# Substitutions in a minibinder against a plant autophagy-related protein

The target was an autophagy-related protein from flowering plants (Mesangiospermae), a member of the ubiquitin-like ATG8 family. Its binding site comprised an exposed strand flanked by helices and loops, with hydrophobic side chains set among charged ones.

Target sequence: MARSVFKHEHDLEKRRAEAARIREKYPDRIPVIVEKAERSDIPNIDKKKYLVPADLTVGQFVYVIRKRIKLSAEKAIFIFVDNVLPPTGAIMSTIYDEKKDEDGFLYVTYSGENTFG

Starting 78-residue minibinder: DEEDEEYLENLSPEERRRYRRMRRELRQAGREYGRPFREAERELRRALREGRMPGLFLVFEPDGSESDLEPVLYRYPQ

Here is the predicted structure of the unmutated complex.
Amino acid sequence: MARSVFKHEHDLEKRRAEAARIREKYPDRIPVIVEKAERSDIPNIDKKKYLVPADLTVGQFVYVIRKRIKLSAEKAIFIFVDNVLPPTGAIMSTIYDEKKDEDGFLYVTYSGENTFG
Amino acid sequence: DEEDEEYLENLSPEERRRYRRMRRELRQAGREYGRPFREAERELRRALREGRMPGLFLVFEPDGSESDLEPVLYRYPQ
Repeated sequence: MARSVFKHEHDLEKRRAEAARIREKYPDRIPVIVEKAERSDIPNIDKKKYLVPADLTVGQFVYVIRKRIKLSAEKAIFIFVDNVLPPTGAIMSTIYDEKKDEDGFLYVTYSGENTFG
Repeated sequence: DEEDEEYLENLSPEERRRYRRMRRELRQAGREYGRPFREAERELRRALREGRMPGLFLVFEPDGSESDLEPVLYRYPQ
């Protein structure tokens, strides 16, 4: 959607070439772009582009994002793919195969609110 | 390096393959990106001795600067 900063900053041909190169060099990893939902007030993440283990669960990925934004334990965080909240037990490689962008990256949005559901 | 074999025997075959793959990835990236990856390899070996199997993330800057490639190990409870 028009809300991805990464897509606005990099043209499709460059993104596609990069994702393809990543998949060749690191075949056991999933290339993921992580961005904050525009209207959420939780902290910004320091980096956007991640190569994650293929067998990582959504719940494990949420834990990692929580640590990277230094979110206090009492605050909620949710992740969304295609504006849908995936199950915590879902496997990142399965989500990637189903939801990857045409450029070859998987786009993940995080928010302090369950506003898409 | 060979000293890790004792600890590797405590892992399942799948876990051993995962660990060895992470080690290879860190070495390969360490040839290209240097000290942060060598430090991550030491951290991975330490985690093995502690009986934990971390996950390895590789983190890039969006602008394609490879000098900013950073390894991150996480120790998610299992």

Initially, the binder's first strand paired with the exposed strand, Leu58 and Phe60 making backbone hydrogen bonds to target Leu51 and Lys49, respectively. Its second helix formed salt bridges with target Lys25, Asp28, Arg29 and Asp55, and its C-terminal segment lay against target Gln60, Tyr63 and Val64.

Each design added one substitution to the incumbent, the best design at that point, and was compared with it. All structures and binding outcomes here were computed, not measured.

## Tyrosine 76 to threonine

When tyrosine 76 was changed to threonine, the predicted verdict was impaired binding. The tyrosine, in the binder's C-terminal loop, had rested against target Gln60. The variant could not be placed reliably on the target, perhaps because the small threonine could not replace the ring's packing surface. The starting design remained the incumbent.

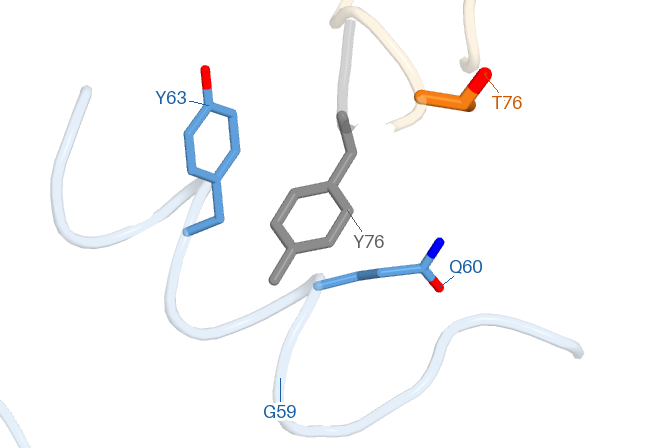
Binder tyrosine 76 (gray) to threonine (orange), with target Gly59, Gln60 and Tyr63 in blue. Here and below, any dashes link polar atoms that lie close in one sampled model; the description keeps to bonds found in a majority of the models.

## Leucine 56 to methionine

The model indicated that leucine 56 to methionine weakened the interface, and it was discarded. Binder Leu56, in the first strand, had packed against target Arg29 and hydrogen-bonded to it through the backbone. Methionine gave no dependable pose despite also being hydrophobic, which suggested that leucine's branched shape mattered.

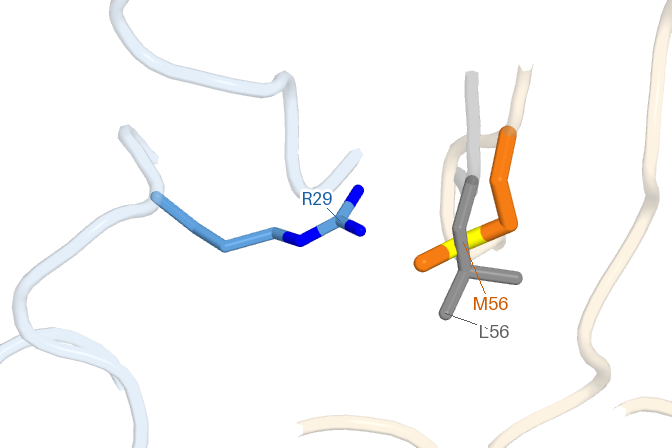
Binder leucine 56 to methionine, beside target Arg29.

## Arginine 75 to glutamine

Once arginine 75 had been changed to glutamine, predicted affinity was higher. The arginine, in the binder's second strand, had only grazed target Tyr63, whereas the glutamine formed a backbone hydrogen bond to it. The shorter, neutral side chain may have let the main chain settle against the target helix. This design became the incumbent.

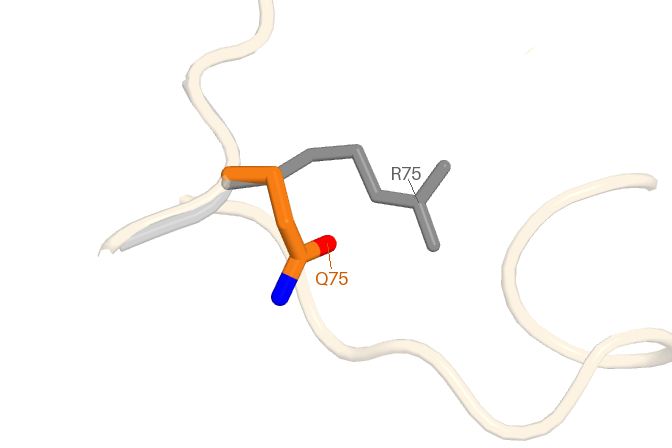
Binder arginine 75 to glutamine, with no target residue near enough to be drawn.

## Tyrosine 76 to histidine

For the tyrosine 76 to histidine variant, computed affinity fell far below the incumbent's. Binder Tyr76 had by now packed against both Leu56 and Gln60 of the target; histidine instead hydrogen-bonded to Gln60. Hydrogen bonds from binder Tyr74 to target Arg68 and from binder Gln75 to target Tyr63 also disappeared.

A new backbone hydrogen bond from binder Pro62 to target His10 and a salt bridge from binder Glu70 to target Arg68 did not compensate. Polar contact seemed a poor exchange for packing at position 76, and histidine was rejected.

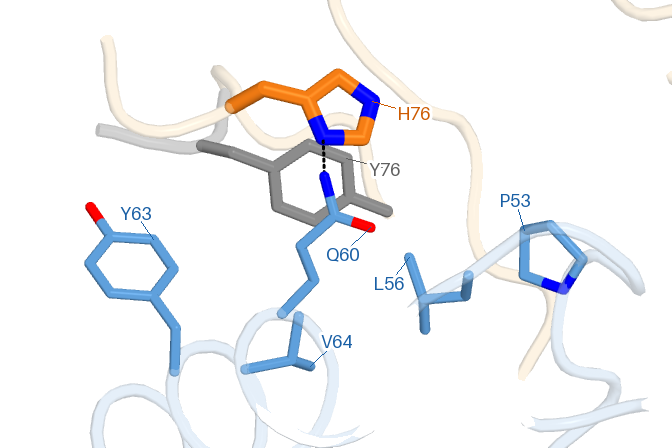
Binder tyrosine 76 to histidine, among target Pro53, Leu56, Gln60, Tyr63 and Val64.

## Tyrosine 76 to asparagine

With tyrosine 76 changed to asparagine, the modelled verdict was severe impairment, and the incumbent stood. No trustworthy pose emerged, so new contacts could not be assigned. A short polar amide was probably unable to reproduce the ring's packing on target Leu56 and Gln60.

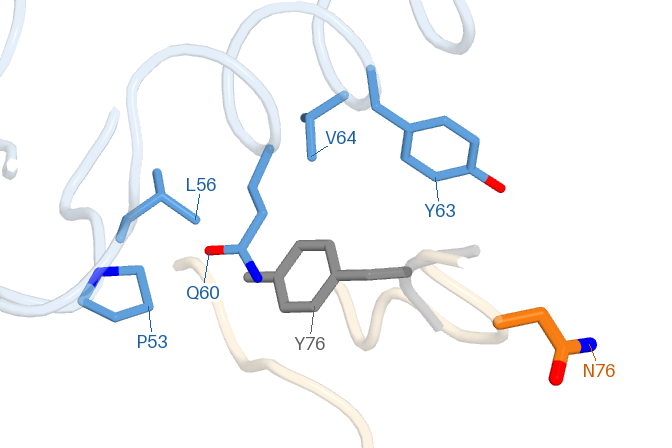
Binder tyrosine 76 to asparagine, laid onto the earlier pose near target Leu56, Gln60 and Tyr63.

## Leucine 56 to arginine

According to the model, leucine 56 to arginine greatly weakened the interface, so leucine was kept. The variant's position on the target was uncertain. Where binder Leu56 had lain against target Arg29, arginine would have brought two positive charges together, possibly adding repulsion to a poorer fit.

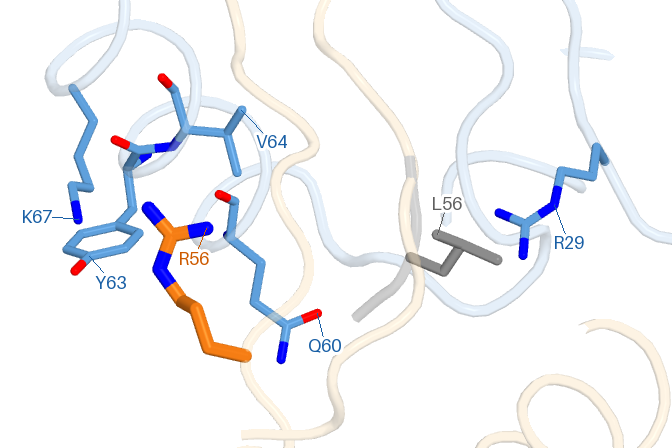
Binder leucine 56 to arginine, laid onto the earlier pose near target Arg29, Gln60, Tyr63, Val64 and Lys67.

## Phenylalanine 60 to valine

Once phenylalanine 60 had been changed to valine, expected affinity was lower, and the substitution was dropped. In the binder's first strand, valine preserved both backbone pairing and packing with target Lys49, but lost the ring's contacts with target Ile22 and Leu51. Although valine suits strands, it was apparently too short to reach these hydrophobic residues.

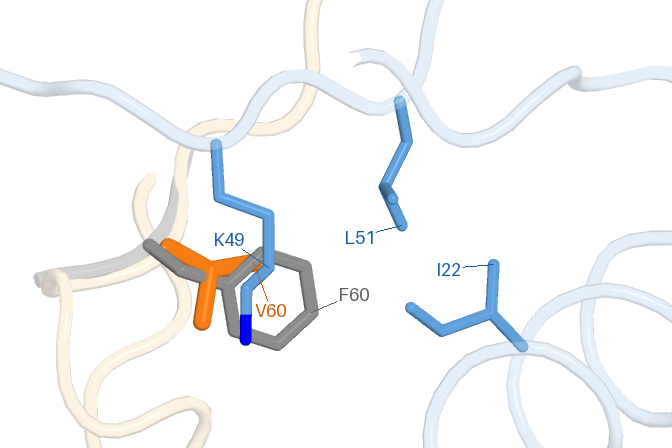
Binder phenylalanine 60 to valine, with target Ile22, Lys49 and Leu51.

## Leucine 56 to aspartate

For the leucine 56 to aspartate variant, predicted affinity fell steeply, leaving the incumbent in place. A carboxylate could in principle have paired with target Arg29, yet no credible complex was obtained. Since hydrophobic, positive and negative replacements had all fared worse, charge alone could not explain the preference; leucine's shape and nonpolar character together seemed more likely.

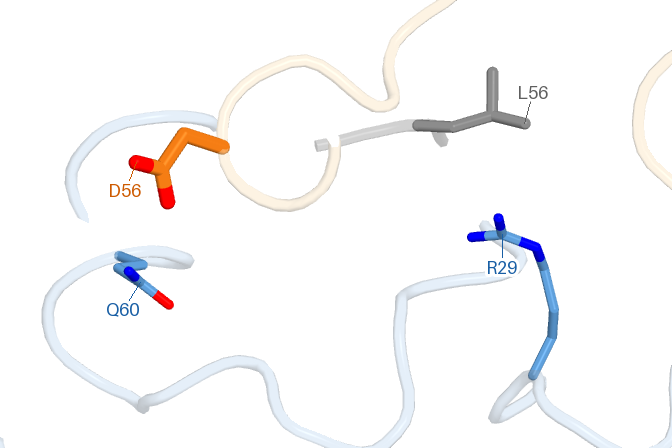
Binder leucine 56 to aspartate, laid onto the earlier pose near target Arg29 and Gln60.

## Tyrosine 76 to threonine, alongside glutamine 75

When tyrosine 76 to threonine was introduced into the Gln75 incumbent, the predicted verdict was a large impairment. Packing on target Leu56 and Gln60 gave way to an unresolved binding mode. The neighbouring glutamine thus did not make threonine tolerable, and tyrosine stayed.

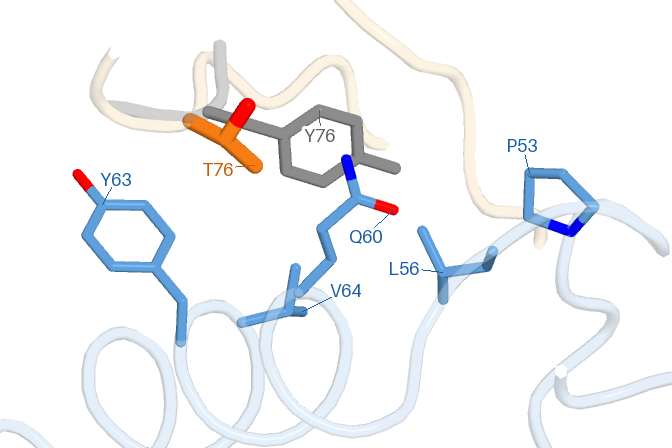
Binder tyrosine 76 to threonine, among target Pro53, Leu56, Gln60, Tyr63 and Val64.

## Phenylalanine 60 to tryptophan

The model indicated that phenylalanine 60 to tryptophan left the interface about as strong as before. Tryptophan kept the backbone pairing with target Lys49 and packed on target Ile22 and Lys49, though no longer on Leu51. Set beside the valine result, this suggested that a side chain large enough to reach Ile22 was useful. The incumbent was retained.

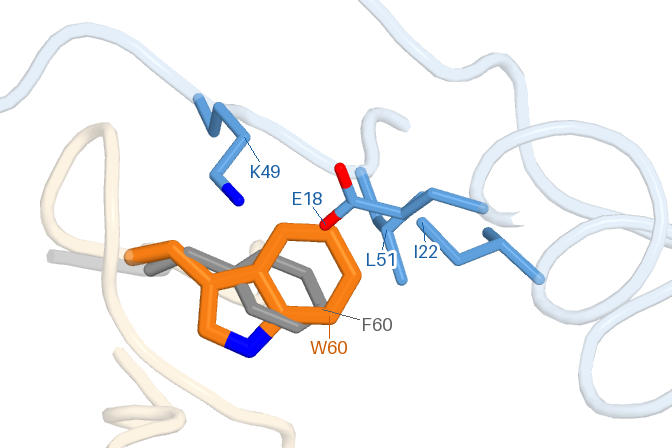
Binder phenylalanine 60 to tryptophan, with target Glu18, Ile22, Lys49 and Leu51.

## Glutamate 25 to lysine

Once glutamate 25 had been changed to lysine, computed affinity was much lower, and the design was set aside. Binder Glu25, in the second helix, had formed a salt bridge with target Arg29 while lying near the like-charged target Asp28. The variant could not be positioned with confidence. Replacing attraction to Arg29 with repulsion plausibly outweighed any benefit near Asp28.

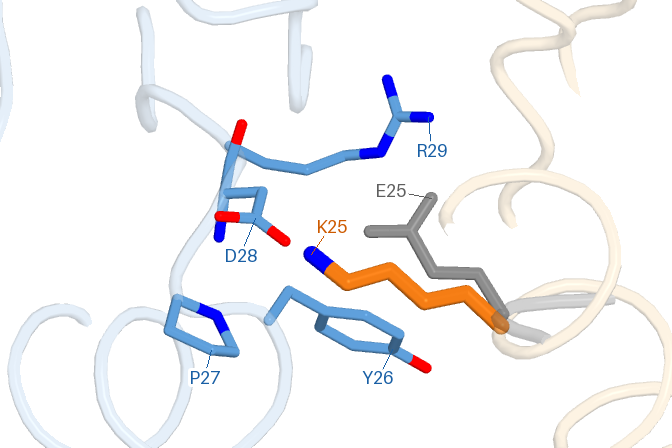
Binder glutamate 25 to lysine, laid onto the earlier pose near target Tyr26, Pro27, Asp28 and Arg29.

## Proline 62 to phenylalanine

For the proline 62 to phenylalanine variant, predicted affinity rose, making it the incumbent. The proline, at the end of the binder's first strand, had scarcely met target Phe6 and His10. Phenylalanine, which has the backbone NH that proline lacks, paired with the backbone of target Lys49 and packed on Lys49 and Leu51.

The pose shifted as well. Binder Phe62 assumed the former role of Phe60, and binder Leu58 gained the backbone hydrogen bond to target Arg29 earlier seen from binder Leu56, suggesting that the strand had slid by two residues. Binder Phe57 gained packing on target Gln60, and binder Arg21 a salt bridge with target Asp55. Binder Glu14 and Glu25 moved away from the like charges of target Asp55 and Asp28, although binder Glu32 lost its salt bridge with target Lys25.

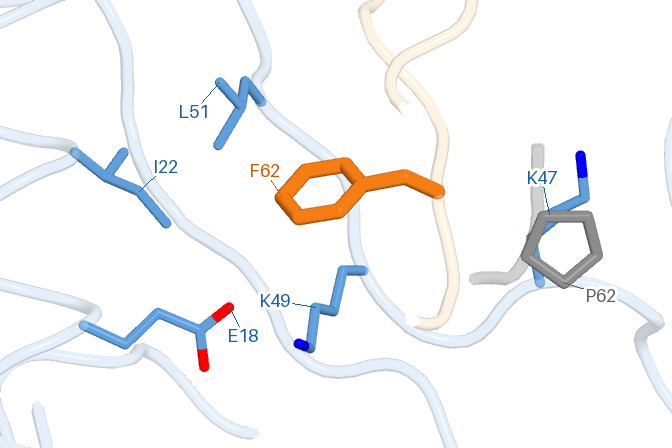
Binder proline 62 to phenylalanine, with the old binder laid onto the new pose near target Glu18, Ile22, Lys47, Lys49 and Leu51.

## Serine 65 to aspartate

With serine 65 changed to aspartate, the modelled verdict was essentially no change, and serine was kept. This binder loop residue had made no consistent target contact, and aspartate merely brushed target Glu18. Binder Leu69 gained packing on target Leu51 while binder Glu66 lost it on target Ile22, changes that may have offset each other.

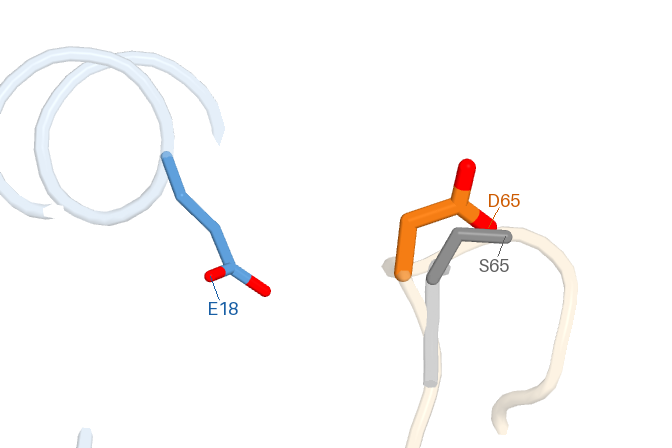
Binder serine 65 to aspartate, beside target Glu18.

## Proline 54 to arginine

According to the model, proline 54 to arginine greatly strengthened the interface, and it was carried forward. Neither residue, in the loop before the binder's first strand, held a steady contact with the target. Elsewhere, binder Arg21 gained packing on target Asp28 and binder Glu25 on target Arg29, but target Asp55 lost its salt bridge with binder Arg21 and again lay near binder Glu14.

These contacts did not explain so large a gain. Releasing proline's backbone constraint may have helped the loop accommodate the shifted strand.

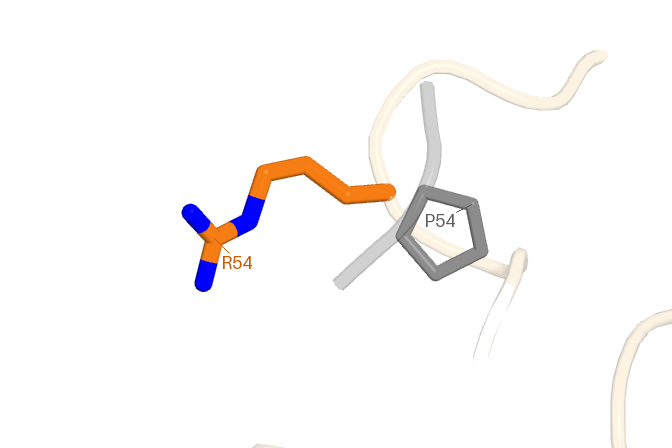
Binder proline 54 to arginine, with no target residue near enough to be drawn.

## Tyrosine 76 to leucine

Once tyrosine 76 had been changed to leucine, expected affinity was about the same, so the incumbent stood. Leucine maintained packing on target Gln60 and Tyr63, losing only Gly59. A sizeable hydrophobic side chain therefore seemed sufficient without an aromatic ring, although the polar replacements had been tested only before the pose shifted.

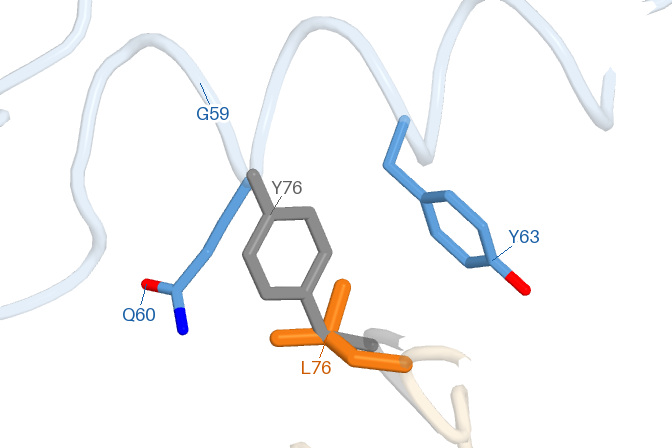
Binder tyrosine 76 to leucine, with target Gly59, Gln60 and Tyr63.

## Arginine 24 to lysine

For the arginine 24 to lysine variant, computed affinity stayed roughly level, and arginine was retained. Binder Arg24, in the second helix, had formed a salt bridge with target Asp28, whereas lysine made no persistent contact. That bridge appeared dispensable, perhaps because surface charges are also well accommodated by water.

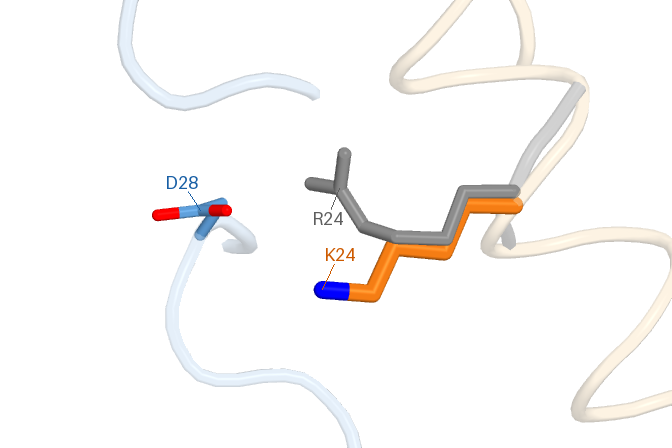
Binder arginine 24 to lysine, beside target Asp28.

## The final design

The best design combined arginine 75 to glutamine, proline 62 to phenylalanine and proline 54 to arginine. It was predicted to bind far better than the start, with a confidently modelled interface.

Final sequence: DEEDEEYLENLSPEERRRYRRMRRELRQAGREYGRPFREAERELRRALREGRMRGLFLVFEFDGSESDLEPVLYQYPQ

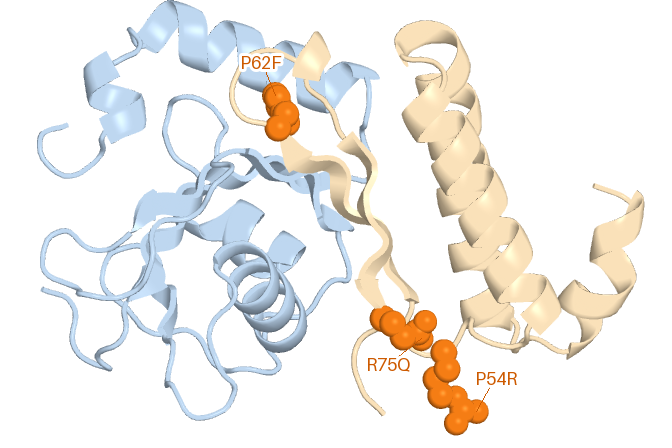
The final complex, with the target in pale blue, the binder in pale orange and side chains differing from the start as orange spheres.

## What the target wanted from a binder

The predictions favored a binder strand paired with target Lys49 and Leu51 and bearing large hydrophobic side chains. In the final pose, binder Phe62 packed on those two residues, Phe60 on target Tyr26, Arg29 and Leu51, and Phe57 on target Leu56, Gln60 and Val64. Against target Gln60 and Tyr63, they favored tyrosine or leucine at binder position 76, preceded by glutamine. They also favored binder Glu25 opposite target Arg29, and arginine over proline at binder position 54. Binder positions 24 and 65 tolerated the substitutions tried.

In the binder, the predictions disfavored proline at 54 and 62 and, at least in the earlier pose, lysine at 25, valine at 60, smaller polar residues at 76, and every tested replacement of Leu56.